Side-chain changes in a minibinder against an EthD domain-containing protein

A glutamate stood out in the binding site of the target, an EthD domain-containing protein, because it placed an acidic group on a strand among valines and aromatic side chains. Variants of a 94-residue helical minibinder were compared at this site. All structures and binding effects were model predictions, and experiments might show something different.

Target sequence: MLIVREVFTAKPGQASKLAKLYKKAFASDPNSRVMTDMIGAYNTVVVEVETMNLAEFEKQMEEHKSGTPDPQMDPKLAEEMSKYTEMYISGRREIFQIVE

Starting binder sequence: SNLLYLFLNFTDAELQAVLEGGTPEARRAARQYMRASAKLMRLLRKLRKLVEAATDGDEEIQAKIQEAAQDIDNVGQRMAALHKKIRKLVREAQ

Modelled complex:
Amino acid sequence: MLIVREVFTAKPGQASKLAKLYKKAFASDPNSRVMTDMIGAYNTVVVEVETMNLAEFEKQMEEHKSGTPDPQMDPKLAEEMSKYTEMYISGRREIFQIVE
Amino acid sequence: SNLLYLFLNFTDAELQAVLEGGTPEARRAARQYMRASAKLMRLLRKLRKLVEAATDGDEEIQAKIQEAAQDIDNVGQRMAALHKKIRKLVREAQ
């Protein structure tokens, strides 16, 4: 079982809005969480998703690359998501293996 | 499909739009991103095969796993920087 973590440094004043946007985007995914800094680097937004293994992660990357729109996504949410990259300065991905 | 991977990655359709309608600078960055993305996918397959072949105490395979993981991290950071650069170049041209 892996944790895929994406860590964003939000633009000033954008961290809460960006975090809420990500939370809406993952509202139906029980294997996800969205967090902001409490103690640590200011304006940090973290999204974590569990995935079974590297094969599943690879498959998810290929599915994203092909770009099939989610027909069930609220059109208002889809519009907000089209502009999310304007809300952060930088981002990175980290992958962790859960120790059993 | 999980939307998490949208946050740091382009789709093929988004990249094609940049290649067709972008400035020369944006098109160059998009081609760099495409090469890095292809390399990332190759490295992910390599890492998966190494992890599947790994046995406890095989130091040679463990060293190869660490090397592939570092290469994946390096390519991933380059892709994130290119993603941001391309978005900026597209905005500035509008």

That glutamate, target E6, lay against L4 and L8 of the binder's first helix, while binder F7 sat among target F8, Y22, F26 and Y84. The binder's third helix ran along target residues L54 to E62, and its fourth reached target T85, E86 and I89. The starting design served as the initial running best, and each candidate was made from and compared with the running best of the time.

The L44S+R48Q change was predicted to hurt binding severely and was dropped. In the third helix, binder L44 had rested on target F57, while R48 had lain against target L54 and A55 and formed a salt bridge with E58. The candidate could not be placed reliably on the target. Losing a hydrophobic contact and a charge pair together was a plausible cause, but their shares could not be separated.

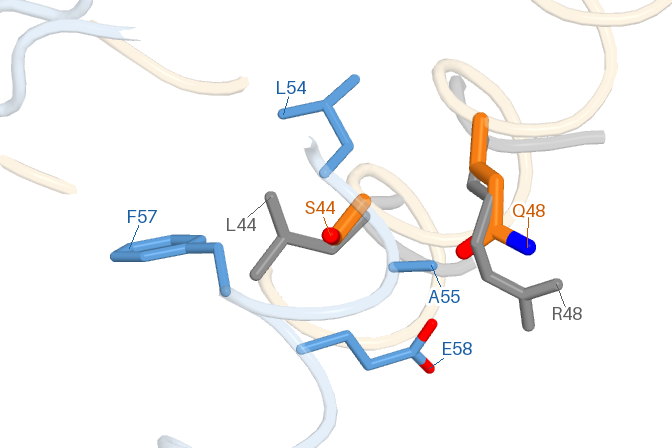
Binder changes L44S+R48Q beside target L54, A55, F57 and E58, with old side chains in gray, new ones in orange and target residues in blue. Dashes in these pictures mark polar contacts in a single prediction; the text counts only contacts that most of the models share.

For the N9H+R48E variant, the modelled interface bound far worse, and the starting design stayed. Binder N9, in the loop after the first helix, had hydrogen-bonded to target R93 and, through its backbone, to H64. R48E put an acid where the binder had paired with target E58, which may have caused repulsion. No dependable pose emerged to test that idea or the role of the histidine.

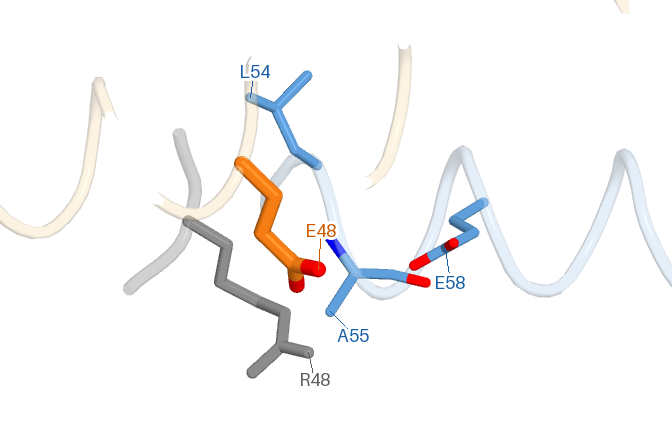
Binder change R48E with target L54, A55 and E58.

In the computed complex, L40Y was a strongly affinity-enhancing change, and the candidate became the running best. Binder L40, in the third helix, had only grazed target M61, whereas the tyrosine packed against it. Elsewhere, binder L44 gained contact with target E58, and binder D73 and Q77 engaged target R92 by a salt bridge and by packing, respectively. The larger ring probably filled spare room and helped seat the neighboring helices.

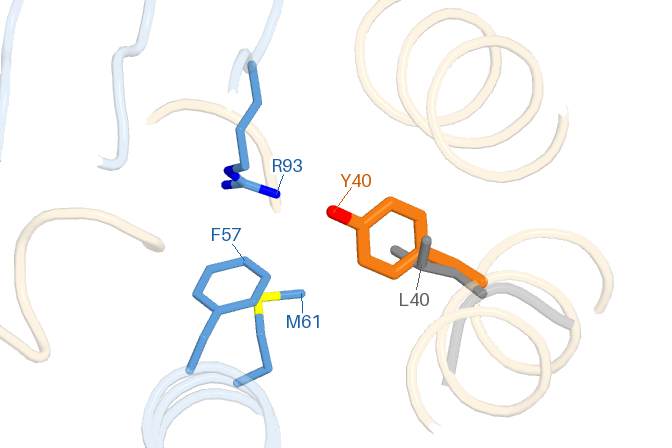
Binder change L40Y with target F57, M61 and R93.

Introduced into the binder, L8K left the predicted affinity about the same and was not kept. The leucine had contacted target E6, F8, G91, R92 and R93. The lysine still lay against target F8 and G91, formed a salt bridge with E6 and hydrogen-bonded to the backbone of V7 and R92. These gains may have been offset by the cost of burying a charge and by the lost bond between binder N9 and target R93.

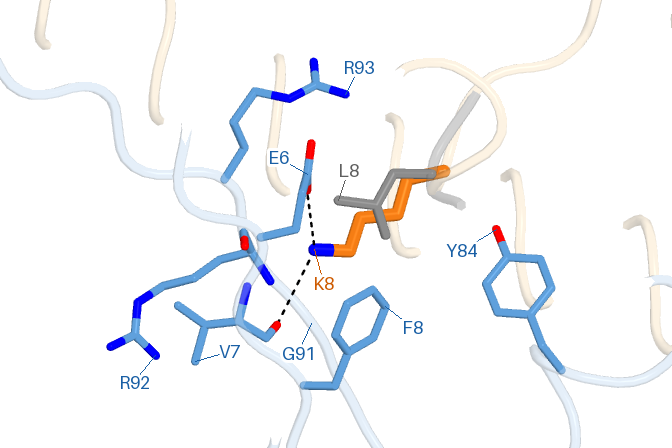
Binder change L8K with target E6, V7, F8, G91, R92 and R93.

The N9W+L47V change hurt predicted binding and was set aside. The tryptophan lay against target M61 and R93 but lacked the asparagine's hydrogen bonds, and the shorter valine in the third helix scarcely reached target L54. A new salt bridge between binder R45 and target E62 evidently did not compensate. Either change could have been responsible.

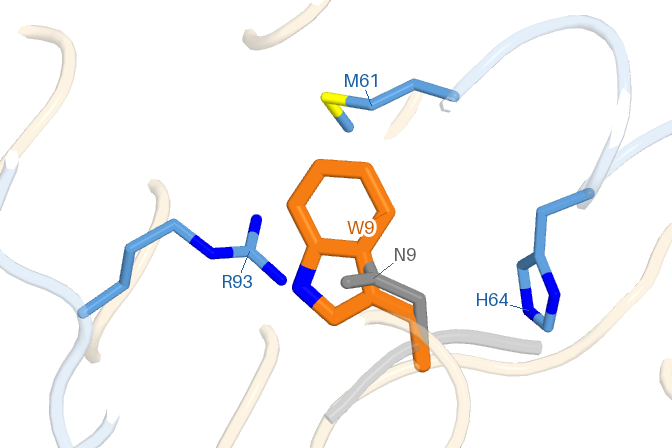
Binder change N9W with target M61, H64 and R93.

For the L3E+L47W variant, the interface was predicted to bind worse, so neither change was retained. Binder L3 had brushed target F26, whereas the glutamate sat near target D70, where like charges would be expected to repel. The tryptophan kept the contact with target L54, but salt bridges from binder D12 to target K65 and from binder R45 to target E58 disappeared. Charge, bulk or both may have disturbed the fit.

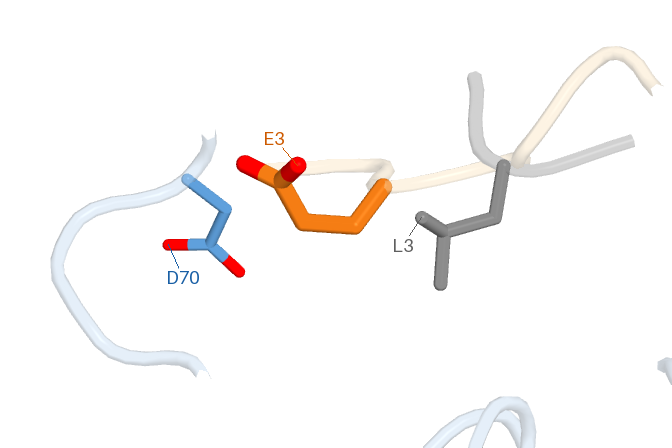
Binder change L3E near target D70, with the old binder laid onto the new pose.

In the modelled complex, L4Y was an affinity-neutral change and was not carried forward. In the running best, binder L4 had packed against target V49, while the tyrosine made only glancing contact with target F26 and H64. The small effect suggested that the leucine's packing was dispensable in this setting.

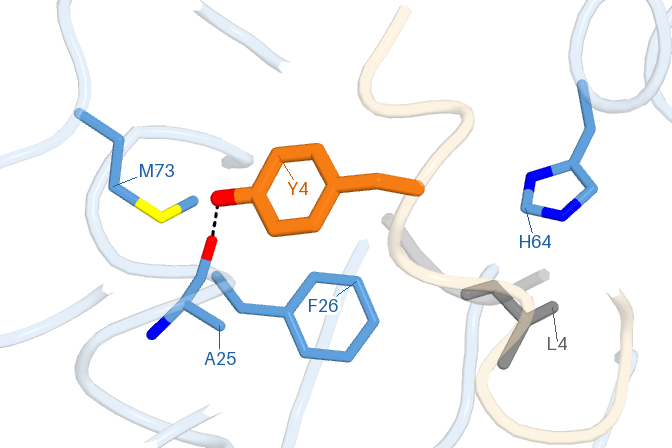
Binder change L4Y with target A25, F26, H64 and M73, with the old binder superimposed on the new pose.

Placed in the binder's first helix, F7P gave a computed affinity that was roughly conserved, and the running best stood. The proline gave up the phenylalanine's contacts with target A25, V47 and M81 and added one with E6. It remained among target F8, Y22, F26 and Y84 and kept the backbone hydrogen bond to Y84. A smaller nonpolar side chain apparently sufficed in this aromatic pocket.

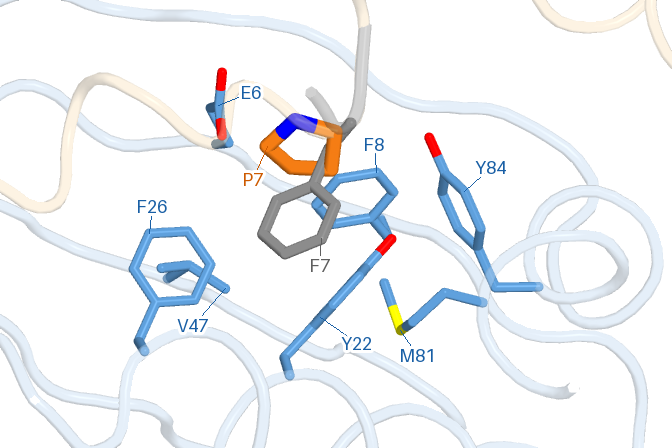
Binder change F7P with target E6, F8, Y22, F26, V47, M81 and Y84.

The L4R change was neutral for predicted binding and was not adopted. The binder exchanged the leucine's contact with target V49 for packing and a salt bridge with target D70, and binder R91 gained a hydrogen bond to target T85. As with tyrosine, a quite different set of contacts at this position brought no clear advantage.

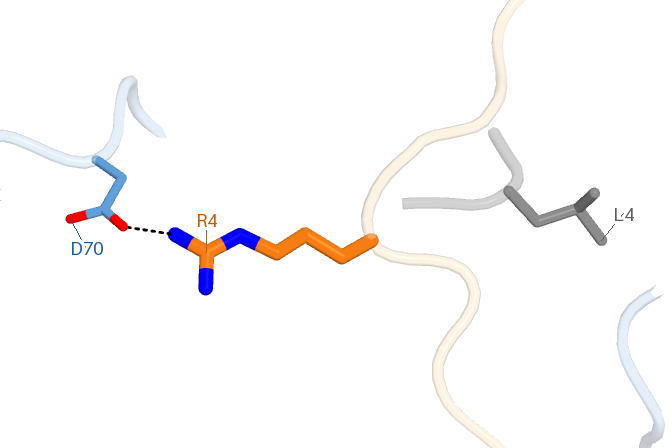
Binder change L4R near target D70, with the old binder overlaid on the new pose.

For the N9L+T11L variant, the computed interface bound worse, and the candidate was discarded. Binder L9 lay against target M61 and H64 without the asparagine's hydrogen bonds, and L11 kept the threonine's contact with target H64 but not with G67. The salt bridges to target K65 and R92 were also lost. This binder loop seemed better served by polar side chains, although neither change was tested alone.

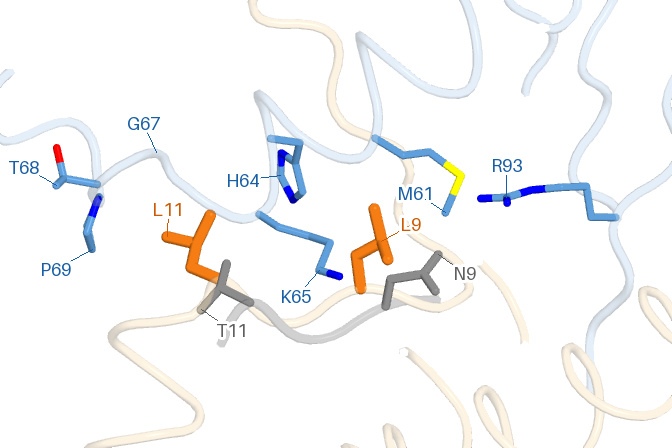
Binder changes N9L+T11L with target M61, H64, K65, G67 and R93.

For the binder in complex with the target, R87K was predicted to be affinity-neutral, and the arginine stayed. Both side chains reached from the fourth helix to rest on target T85, as might be expected when one long, positively charged residue replaces another.

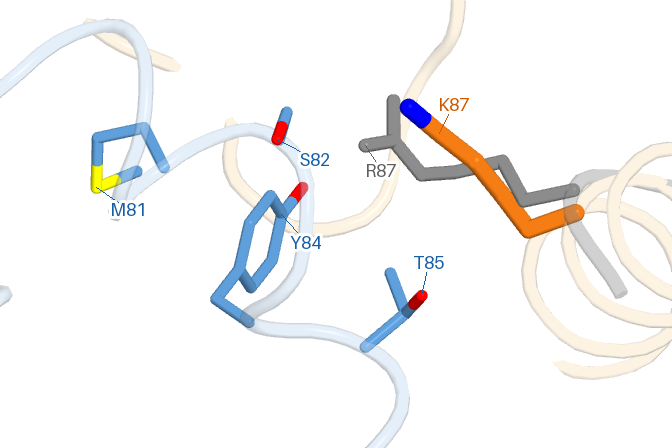
Binder change R87K with target M81, S82, Y84 and T85.

Introduced into the binder, F7D compromised the predicted affinity and was rejected. The aspartate lost most of the phenylalanine's pocket contacts and lay against target F8 and G91, hydrogen-bonded to the backbone of R92 but close to the negative charge of E6. Binder L6 took up contacts with target F8, Y22 and F26 instead. Since proline had been tolerated, charge was a likelier cause than loss of the aromatic ring.

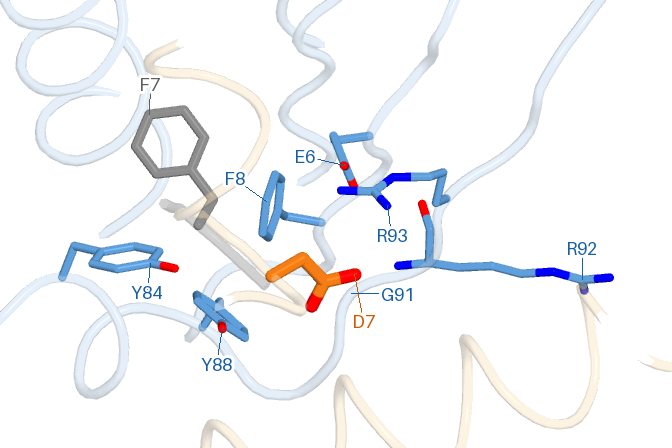
Binder change F7D with target E6, F8, Y84, G91 and R92.

The L4Q+L8W change was neutral for modelled binding, leaving the running best in place. The glutamine lost the leucine's contact with target V49 and found no stable partner. The tryptophan kept the contacts of binder L8 along the target strands and added a hydrogen bond to target Y88 and a backbone one to Y84. Position 8 appeared to have room for a large ring, though a gain there could have masked a loss at position 4.

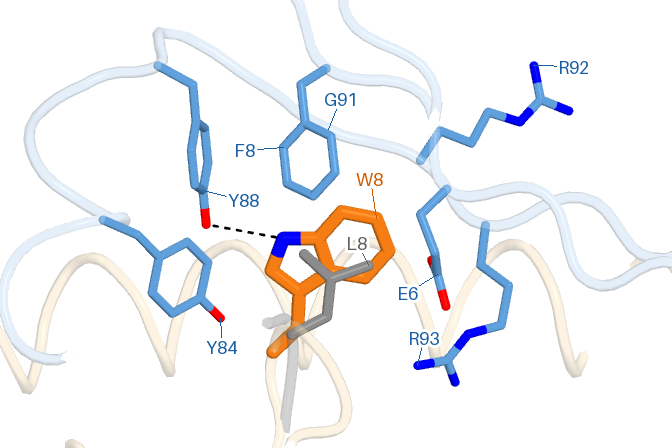
Binder change L8W with target E6, F8, Y84, Y88 and R93.

For the L8V+Q77W variant, the interface was expected to bind worse, and the pair was dropped. The valine only skimmed target E6, Y84 and R93, and binder N9 lost its hydrogen bond to target R93. In the fourth helix, the tryptophan lay against target R92 as the glutamine had. Valine may have been too short for a space that leucine, lysine and tryptophan all reached, but a cost from Q77W could not be excluded.

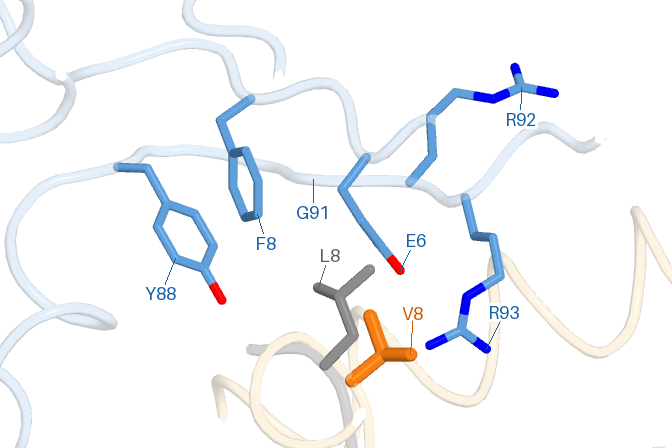
Binder change L8V with target E6, F8, G91, R92 and R93.

In the computed complex, L3Y was an affinity-neutral change and was not retained. The tyrosine replaced the leucine's marginal contact with target F26 by packing against target H64. Added contact near this end of the binder's first helix seemed to matter little.

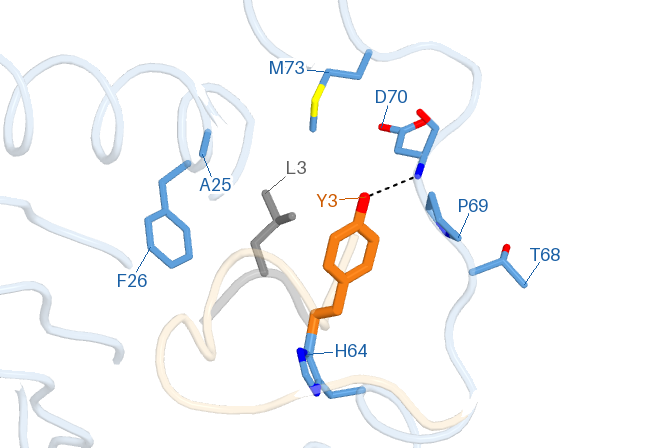
Binder change L3Y with target A25, F26, H64 and D70.

Introduced together, Y40F+A80L lowered the predicted affinity and were not kept. Binder F40 packed against target F57 as well as M61 but lacked the tyrosine's hydroxyl. In the fourth helix, L80 pressed on target G91, which the alanine had hardly reached. Binder L8 lost its own contact with that glycine, and binder F7 lost target F8 and V47. Crowding of the first helix and removal of the hydroxyl were both possible explanations.

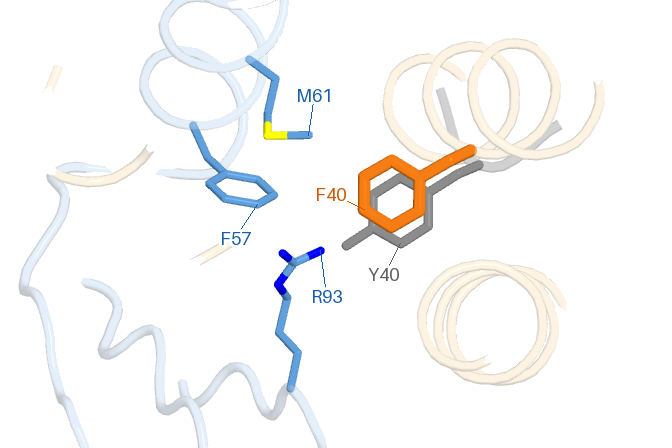
Binder change Y40F with target F57, M61 and R93.

The L6S+F7L change helped predicted binding, and the candidate became the running best. Binder L6 had rested on target H64, whereas S6 made a backbone hydrogen bond to target Y84. Binder L7 kept the phenylalanine's contacts with target F8, Y22, F26 and Y84 but released A25 and V47, which were picked up by binder L3 and L4, respectively. The smaller side chains may have let the first helix settle more favorably, outweighing the lost salt bridge between binder R45 and target E58. Neither change could be credited alone.

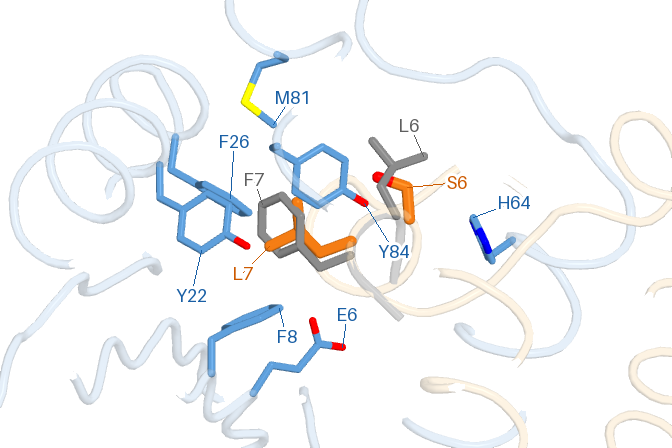
Binder changes L6S+F7L with target F8, Y22, F26, H64 and Y84.

The best design overall carried L6S+F7L+L40Y and was predicted to bind far better than the starting design, with a confidently modelled interface.

Final binder sequence: SNLLYSLLNFTDAELQAVLEGGTPEARRAARQYMRASAKYMRLLRKLRKLVEAATDGDEEIQAKIQEAAQDIDNVGQRMAALHKKIRKLVREAQ

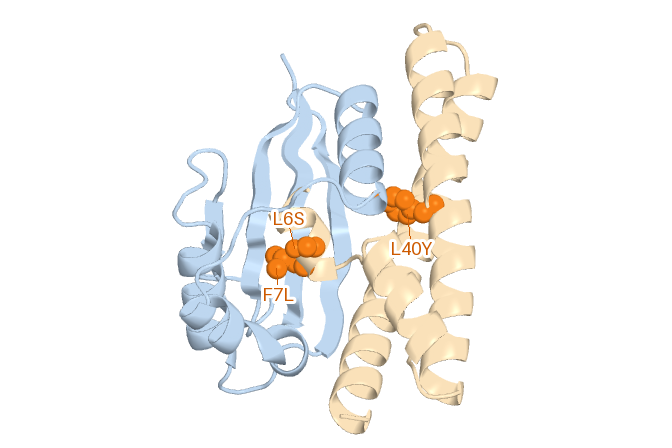
The final complex, with the target in pale blue, the binder in pale orange and the side chains changed by L6S+F7L+L40Y as orange spheres.

Taken together, the predictions favored a first helix with a nonpolar side chain at binder position 7, in the pocket formed by target F8, Y22, F26 and Y84. Leucine paired with serine at position 6 did best. Binder position 8 appeared to need enough length to reach the target strands, and a salt bridge from there to target E6 offered no net gain. Binder position 4 accepted varied chemistry, position 3 accepted tyrosine and position 87 accepted lysine. The clearest single preference was for tyrosine at binder position 40, which in the final design packed against target M61 and hydrogen-bonded to R93.

On the less direct evidence of paired changes, the predictions also favored keeping the hydrogen-bonding binder N9, leucines at binder positions 44 and 47 against target F57 and L54, and binder R48 opposite target E58. They argued against an acid at binder position 7, near target E6, and less certainly against acids at positions 3 and 48, near target D70 and E58. With the same reservation, they disfavored hydrophobic replacements in the binder's first loop, a short side chain at position 8 and added bulk at position 80.